# Fitting a nanobody to the loops of a HIT domain

A binding site built mostly from loops poses an awkward chemical problem. On this HIT domain-containing protein from Pseudomonadota, oily side chains sit among acids and arginines. A binder has to cover the former without stripping water from a charge and leaving it unpartnered.

Target sequence: MPACPLCDTPGGTILWQDDFCRVVLADEPDYPGFLRVILAAHVKEMSDLAPADQQRLLQVVLATEAALREVVAPHKVNLASLGNLVPHLHWHVIPRFTDDPHFPNAVWGVRQRDTPRAAAPDLDARLGAALRRRLGRAQETE

Starting nanobody: EVQLVESGGGVVQPGGSLRLSCVASRIDLEFIIMAWYRQTPGNQRDWLATIDTGGNTKYADSVKGRFTVSRDNAKNTVYLQMNSLRPEDTALYYCRDPFGYYWGQGTLVTVSS

Structure prediction before any mutation:
């Protein structure tokens, strides 16, 4: 069985986690606040989950978008599941600005500009707090 | 899983040149946009250069005219040719595909007299 980076590592800095999934801050210097919602189990497709679990995962995705909007206030949020090379369910939750490096392209497309964007020093703490207000504490969900 | 391995770093005097290499496995670089970044201690990684699937390139202003990104699809390798090196180019250098979930160890470039 091939190694899976999302089974073998957290996939970023963990901001919130329960036994079902985790929300991580990706190490993406071009996009401070780039978040991923990562299913704990190695499951390939959304339709491989029972309907209740599909809804549970999407509720976390939407709470993550809300936290990102509160803390970062982006022009737009992009939501994408993809996973062609990492077939382990995860959702990207990406803050977009009209002057970001790739706008209007997807972040995986052709870069448009050199626009450095510094992360606020307390970004991970603020995102973590916003997530906990919306999703609760990890030990409280066990 | 996709692996990208950076190499070619070293110690060089100001004005010198180095060529960095990024060798990929388990993915065909011909079909991937690739980028170079660098990082100094205590700072986030800075974007330097991108090469798209058609061979078109873009550069950060700080390196334009001095650095050249290229690829050799037969070797599944992307290069960064660095010329006219300055002390402020001292950093760890990383290659990245946009679908990656990790940063590699990087390759250290030190520019000092």
């Amino acid at each position: 069985m091939p190694a899976c980076p999302l089974c073998d590592t957290p996939g970023g800095t963990i901001l919130w986690q329960d036994d079902f999934c985790r929300v991580v801050l990706a190490d993406e210097p071009d996009y401070p606040g780039f978040l991923r919602v990562i299913l704990a189990a190695h499951v390939k497709e959304m339709s491989d989950l029972a309907p209740a679990d599909q809804q549970r995962l999407l509720q976390v995705v939407l709470a993550t978008e809300a936290a990102l909007r509160e803390v970062v206030a982006p022009h737009k949020v992009n939501l994408a599941s993809l996973g062609n090379l990492v077939p382990h369910l995860h959702w990207h939750v990406i803050p977009r600005f009209t002057d970001d490096p790739h706008f209007p392209n997807a972040v995986w497309g052709v870069r448009q500009r050199d626009t450095p964007r510094a992360a606020a020093p307390d970004l991970d703490a603020r995102l973590g707090a916003a997530l906990r207000r919306r999703l609760g504490r990890a030990q409280e969900t066990e | 899983e996709v692996q990208l391995v950076e190499s070619g770093g070293g110690v060089v005097q100001p004005g010198g040149s180095l060529r960095l290499s990024c060798v990929a496995s388990r993915i065909d670089l011909e079909f991937i946009i690739m980028a170079w970044y660098r990082q100094t201690p205590g700072n986030q990684r800075d974007w330097l250069a991108t090469i798209d699937t058609g061979g078109n390139t873009k550069y950060a202003d700080s390196v334009k005219g001095r650095f050249t990104v290229s690829r050799d699809n037969a070797k599944n390798t992307v290069y960064l040719q660095m010329n006219s090196l300055r002390p402020e180019d001292t950093a760890l250098y990383y290659c990245r595909d946009p679908f990656g979930y990790y940063w590699g160890q990087g390759t250290l470039v030190t520019v000092s007299s």

Every structure and binding outcome here came from computation, and none from measurement. Numbering runs sequentially along each chain, rather than following an antibody scheme. All mutations were in the nanobody, and each variant was built on and compared with the incumbent, the best design up to that point.

## CDR3 and the surface around the target's H90 and W108

The first variant combined T50G, P98S and Y101R. In CDR2, T50 had only grazed the target's R111. In CDR3, P98 had rested on the target's W108 and made a backbone hydrogen bond to it, while Y101 lay against the target's R36, V86 and H90, hydrogen-bonding to the histidine. The variant ranked far worse, with no reliable model of the complex. Placing an arginine beside the target's R36 was a plausible cause, though any of the mutations could have contributed.

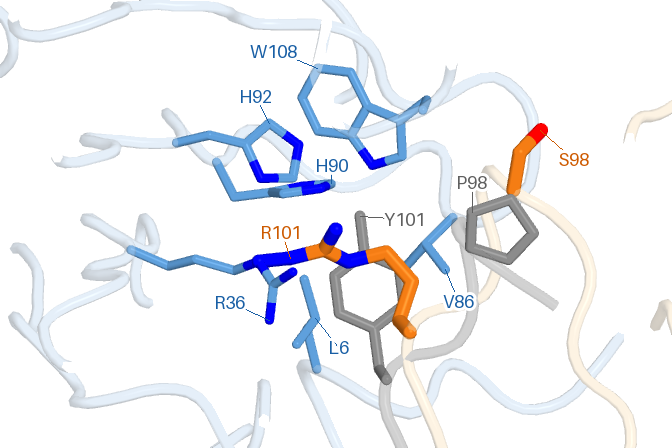
Y101R and P98S near the target's R36, V86, H90 and W108, with old side chains in gray, new ones in orange and target residues in blue. Each close-up shows one of several predicted models, with close polar atoms joined by dashes; the description keeps to bonds found in a majority of the models.

R96K and G100Y came next, both in CDR3. R96 had formed a salt bridge with the target's E28, close to the like charge of its R36, and G100 had brushed both. This pair ranked worse. K96 kept the bridge and F99 reached the target's L85, but Y100 found no lasting partner. The ring may have crowded the loop, or lysine may have been a poorer substitute than its contacts suggested.

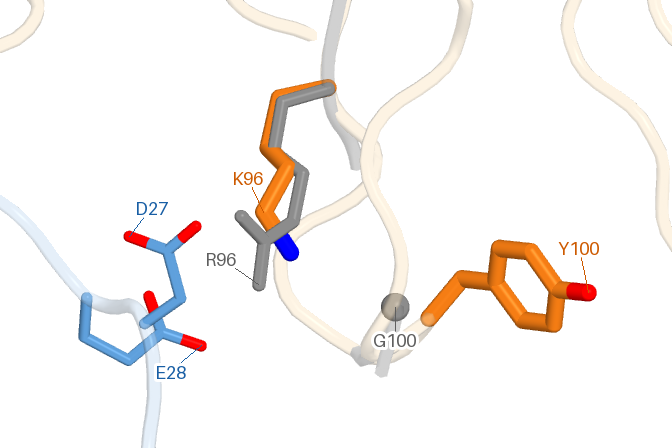
R96K and G100Y with the target's D27 and E28.

P98V and Y101D replaced the proline on the target's W108 and the ring beside its R36, V86 and H90. The ranking fell steeply, and no binding mode could be assigned with confidence. Aspartate might in principle pair with that arginine, but it probably could not replace a ring's broad packing surface.

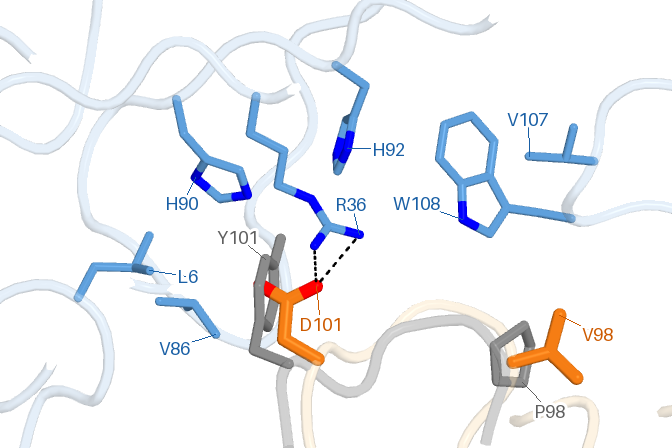
P98V and Y101D among the target's R36, V86, H90 and W108.

F99L changed another CDR3 residue lying on the target's W108, while Y101F removed the hydroxyl from the ring bonded to its H90. Together they ranked worse. L99 still touched the tryptophan, and K58 gained a hydrogen bond to the backbone of the target's R111. F101 lost the histidine bond but kept its packing and added the target's L6. Leucine may have covered the flat tryptophan less well than a ring did.

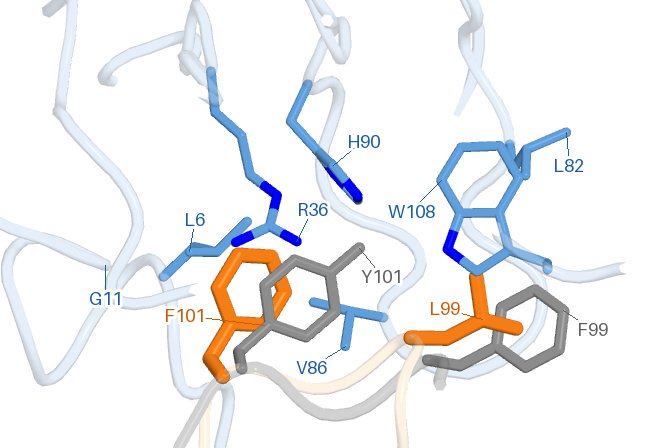
F99L and Y101F with the target's L6, R36, V86, H90 and W108.

F99D was then paired with Y101F, altering the same contacts with the target's W108 and H90. This variant ranked far worse. F101 packed as in the previous variant, and D99 touched the target's L85 and W108, hydrogen-bonding to the latter, but P98 lost its backbone bond. Aspartate thus fared worse than leucine on the same background, probably because a carboxylate is costly to dehydrate against oily groups.

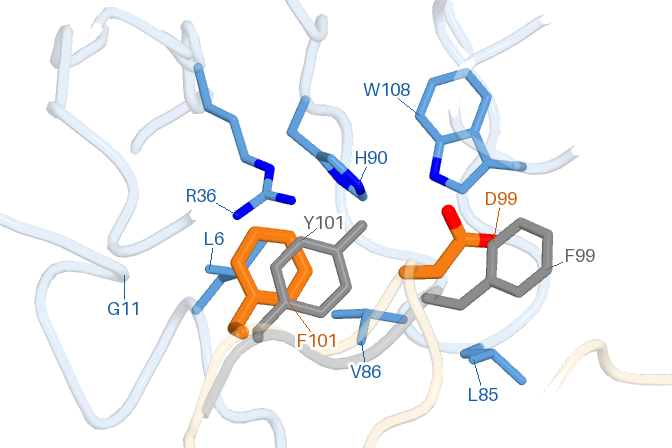
F99D and Y101F with the target's R36, L85, H90 and W108.

R96Y and P98S replaced the residues that bridged to the target's E28 and rested on its W108. The ranking stayed about level, and the incumbent was kept. Y96 hydrogen-bonded to the glutamate, while S98 barely reached the tryptophan. Elsewhere, I32 met the target's L85, Y101 bonded to its H92, and I33 left its G109. Gains may have offset losses, and a neutral donor seemed able to stand in for the salt bridge.

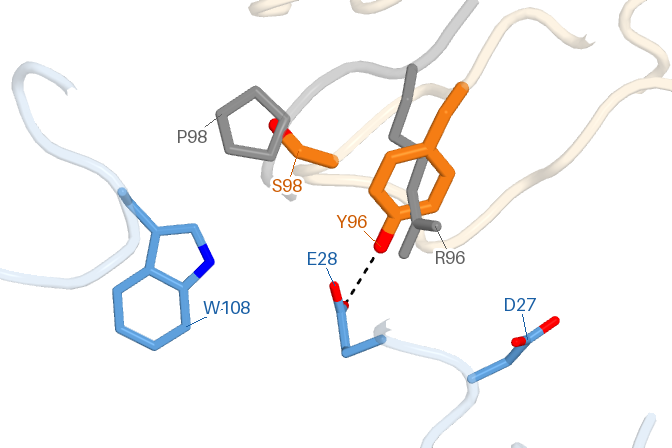
R96Y and P98S beside the target's D27, E28 and W108.

Y101F returned alongside Y102N. Y101 had been bonded to the target's H90, and its CDR3 neighbor Y102 had packed against and hydrogen-bonded to the target's P5 and T9. The pair ranked better and became the incumbent. F101 sat against the target's L6, R36, V86 and H90, whereas N102 only skimmed P5 and T9. Phenylalanine may have suited this partly oily pocket, but the contacts did not clearly explain the gain, and neither mutation was tried alone.

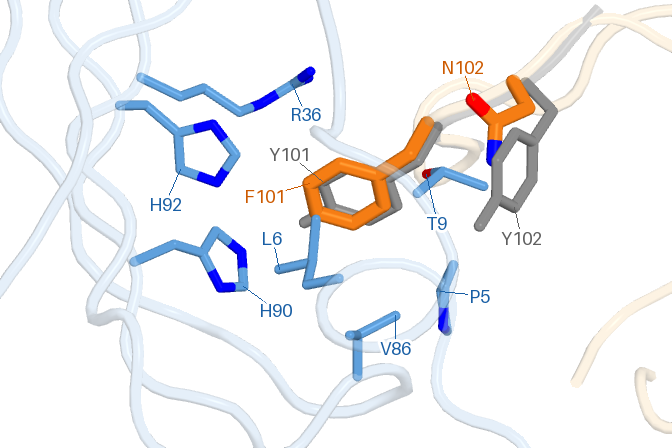
Y101F and Y102N with the target's P5, L6, T9, R36, V86 and H90.

## The flanking loops and the center of CDR3

K58W altered a CDR2 lysine lying along the target's R111 and Q112, and G100K altered the glycine just touching its E28 and R36. The result ranked far worse and yielded no dependable complex. Tryptophan's bulk or a new positive charge near the target's R36 could have been responsible.

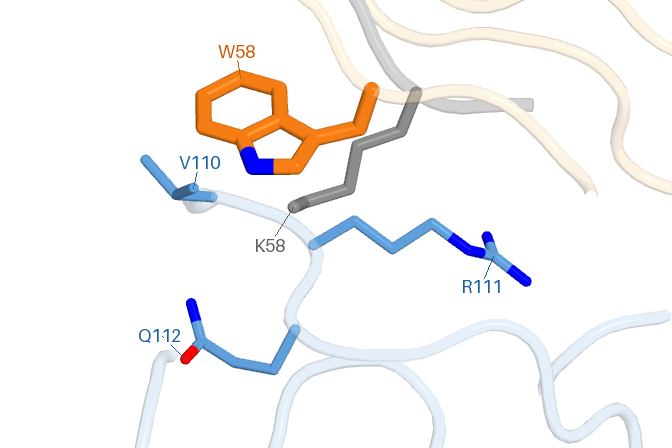
K58W beside the target's V110, R111 and Q112.

I27E and F101D introduced acids in place of a CDR1 isoleucine on the target's L85 and the ring against its L6, R36, V86 and H90. Again the ranking dropped sharply, without a trustworthy docked structure. Both variants carrying D101 had now behaved this way, consistent with a pocket that disfavors a small, charged side chain.

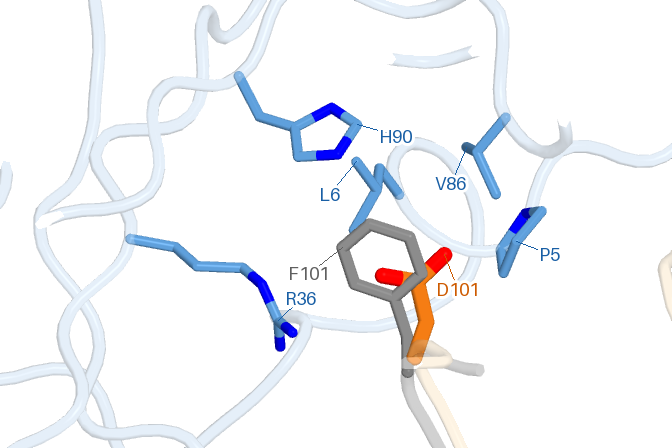
F101D among the target's P5, L6, R36, V86 and H90.

F99L, G100F and F101H rewrote the middle of CDR3. F99 by now covered the target's L85 as well as W108, G100 lay lightly against its E28 and R36, and F101 occupied the pocket by its H90. The trio ranked far worse, and the bound arrangement was left uncertain. Histidine's greater polarity or lost flexibility at the glycine might have mattered, but the effects could not be separated.

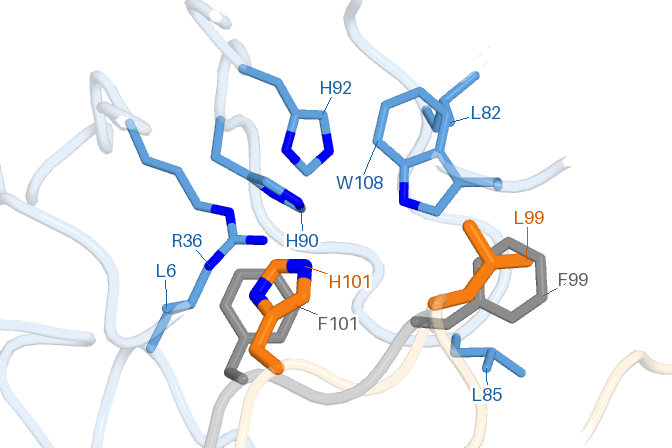
F99L and F101H with the target's L6, R36, L85, H90 and W108.

## Around the target's L85

P98I, F99Y and N102Y changed the proline bonded to the target's W108, the ring spanning its L85 and W108, and the asparagine skimming its P5 and T9. This combination ranked better and took over as incumbent.

I98 packed on the tryptophan without proline's backbone bond. Y99 kept the old ring's packing and added a backbone hydrogen bond with the target's R36. The restored Y102 now lay on the target's P5 and L85, and I32 and D97 also closed on that leucine. Fuller burial of the leucine plausibly outweighed the losses: I33 left the target's G109 and V110, and W103 lost its bond to the backbone of the target's D27.

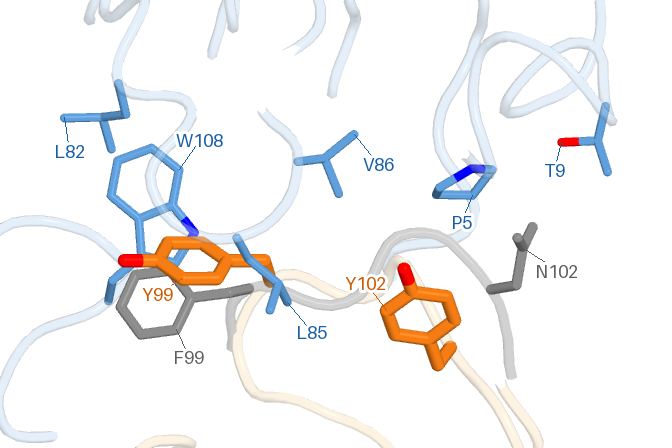
F99Y and N102Y with the target's P5, T9, L85 and W108.

I27Y and Y99S followed. I27 now scarcely reached the target's L85, whereas Y99 engaged its R36, L85 and W108. The variant ranked worse. Y27 made no consistent contact, S99 only grazed the tryptophan, and both D97 and Y102 lost the leucine. The ring at 99 may therefore have supported its neighbors' packing as well as its own.

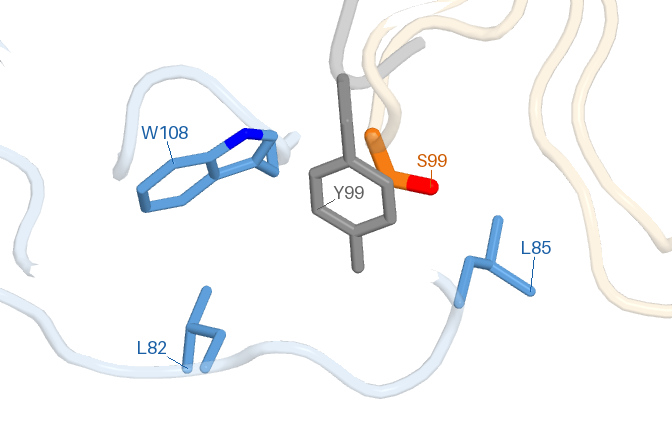
Y99S beside the target's L82, L85 and W108.

I27R, D97Q and G100S replaced residues that, respectively, brushed the target's L85, packed on it, and brushed its E28. The ranking was essentially unchanged, so the incumbent stayed. R27 had no steady partner, and Q97 and S100 made only light contact. Y99 traded the leucine for the target's E28 and Y31, Y102 left its P5 and L85, and the nanobody's Q3 met the target's M1. These new contacts may have compensated for the uncovered leucine.

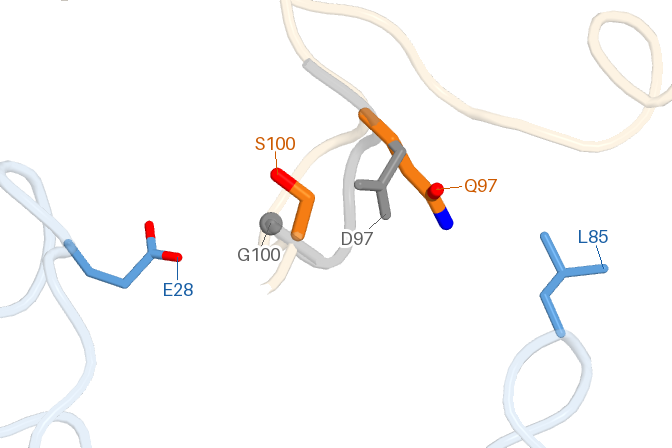
D97Q and G100S near the target's E28 and L85.

## CDR2 and the target's V110–R111 loop

F31H changed a CDR1 residue with no regular target contact, and K58Q changed a lysine that by now barely met the target's V110 and R111. The pair ranked better, becoming the new incumbent. H31 remained unengaged, while Q58 packed on both target residues and hydrogen-bonded to the arginine's backbone. A neutral amide likely sat more comfortably beside arginine than another positive charge, although an indirect effect of H31 could not be excluded.

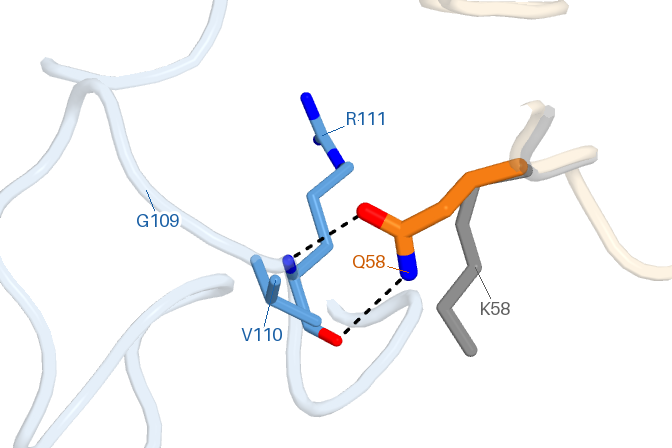
K58Q against the target's G109, V110 and R111.

## CDR3 from the target's P5 to its E28

I98V, Y99R and Y102E altered the isoleucine on the target's W108, the tyrosine engaging its R36, L85 and W108, and the tyrosine on its P5 and L85. They ranked worse. V98 and R99 both packed on the tryptophan, V98 added a backbone bond to it, E102 bonded to the target's T9, and W103 regained its bond to the target's D27. However, positions 97, 99 and 102 all lost the leucine, and Q58 left the target's V110. The added hydrogen bonds apparently did not repay the lost packing.

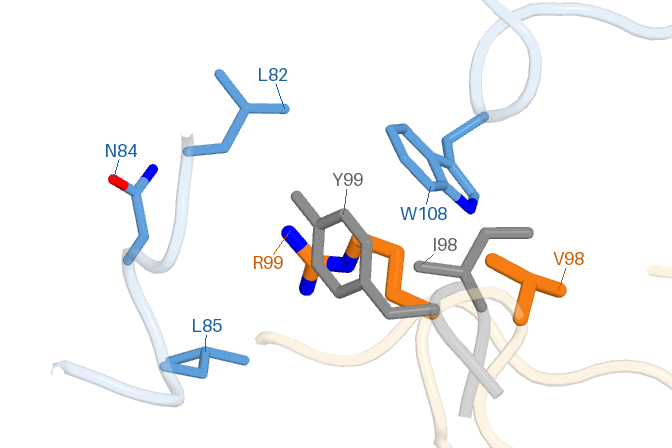
I98V and Y99R with the target's L82, N84, L85 and W108.

F101L and Y102R removed the rings from the pocket by the target's H90 and from its P5 and L85. This variant ranked far worse. L101 retained the target's L6, R36 and V86 but missed the histidine, and R102 hardly touched the proline. D97 and Q58 also lost packing, though W103 recovered the target's D27. Oiliness alone may not have sufficed at 101, where a flat ring reached farther.

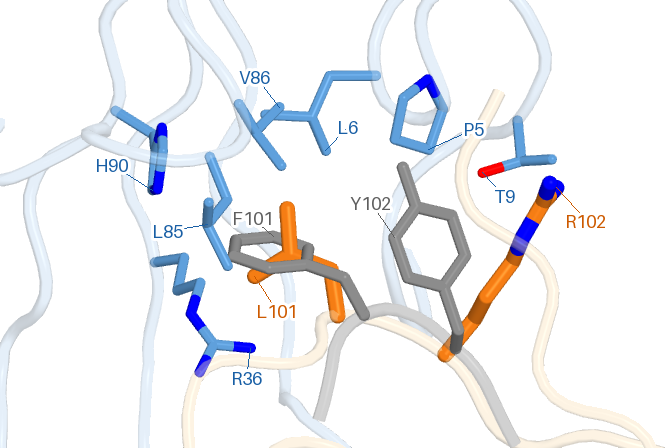
F101L and Y102R with the target's P5, L6, R36, L85, V86 and H90.

I27F and I98E replaced one isoleucine at the fringe of the target's L85 and another on its W108. The design slipped to a worse rank. F27 found no stable contact, and E98 still lay on the tryptophan. The contacts offered little explanation, though an acid against that ring could have carried a dehydration cost.

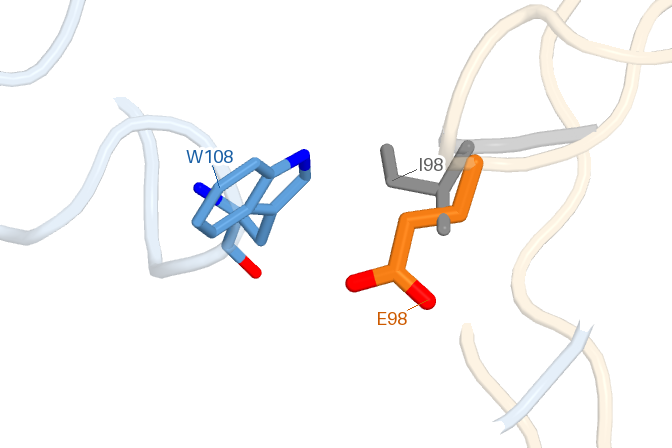
I98E beside the target's W108.

I27Y was combined with R96S, changing the isoleucine near the target's L85 and the arginine bridged to its E28. The variant ranked far worse, with no convincing placement on the target. Lysine and tyrosine at 96 had both reached the glutamate, so serine may have been too short, although I27Y could have shared in the loss.

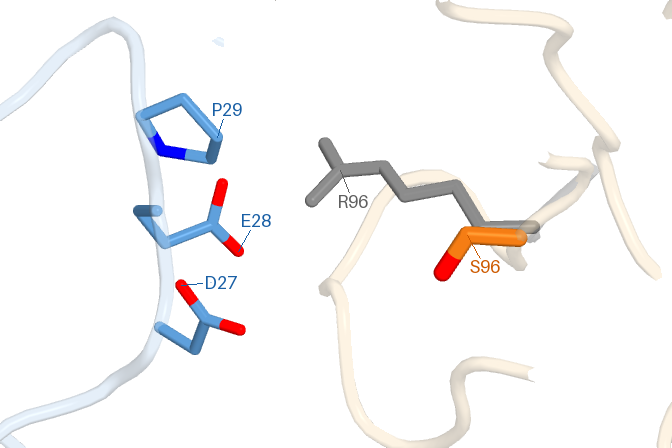
R96S near the target's D27, E28 and P29.

## What this target asks of a binder

The best design overall carried F31H, K58Q, P98I, F99Y and Y101F, with position 102 back at tyrosine. It ranked far better than the start, and its interface was predicted with confidence.

Final nanobody: EVQLVESGGGVVQPGGSLRLSCVASRIDLEHIIMAWYRQTPGNQRDWLATIDTGGNTQYADSVKGRFTVSRDNAKNTVYLQMNSLRPEDTALYYCRDIYGFYWGQGTLVTVSS

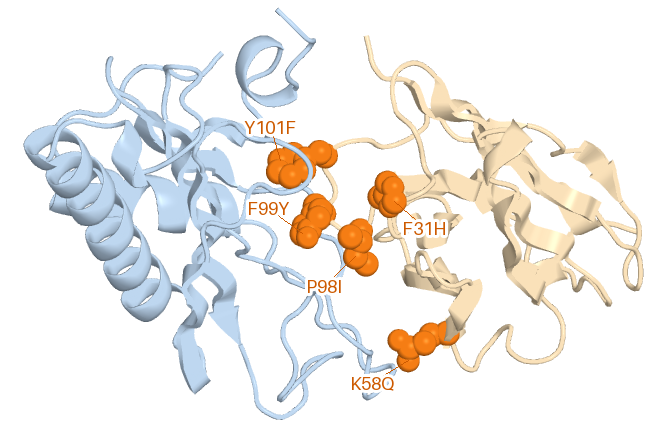
The final complex, with the target in pale blue, the nanobody in pale orange and side chains that differ from the start as orange spheres.

The predictions favored an interface centered on CDR3. They preferred phenylalanine at 101 against the target's L6, R36, V86 and H90, and an aromatic ring at 99 across its L85 and W108. Isoleucine suited 98, beside the tryptophan, while I32, D97 and Y102 helped cover the leucine. Position 102 depended on context, since both removing and restoring its tyrosine accompanied gains.

Around this core, the models favored a long hydrogen-bond donor at 96 for the target's E28, a small residue at 100, and neutral glutamine at 58 beside its R111. The unmutated framework also contributed: R45 paired with the target's D27, Y37 bonded to its D30, and both joined W103 on its P29. W47 lay on the target's R111, and D61 made a backbone bond with its D114.

The predictions argued against charges or loss of the ring at 99 and 101, an acid at 98, and bulk at 58 or 100. Substitutions at 27 made no steady contacts in any confident model. Because mutations always came in groups, most of these preferences remain inferences from recurring patterns.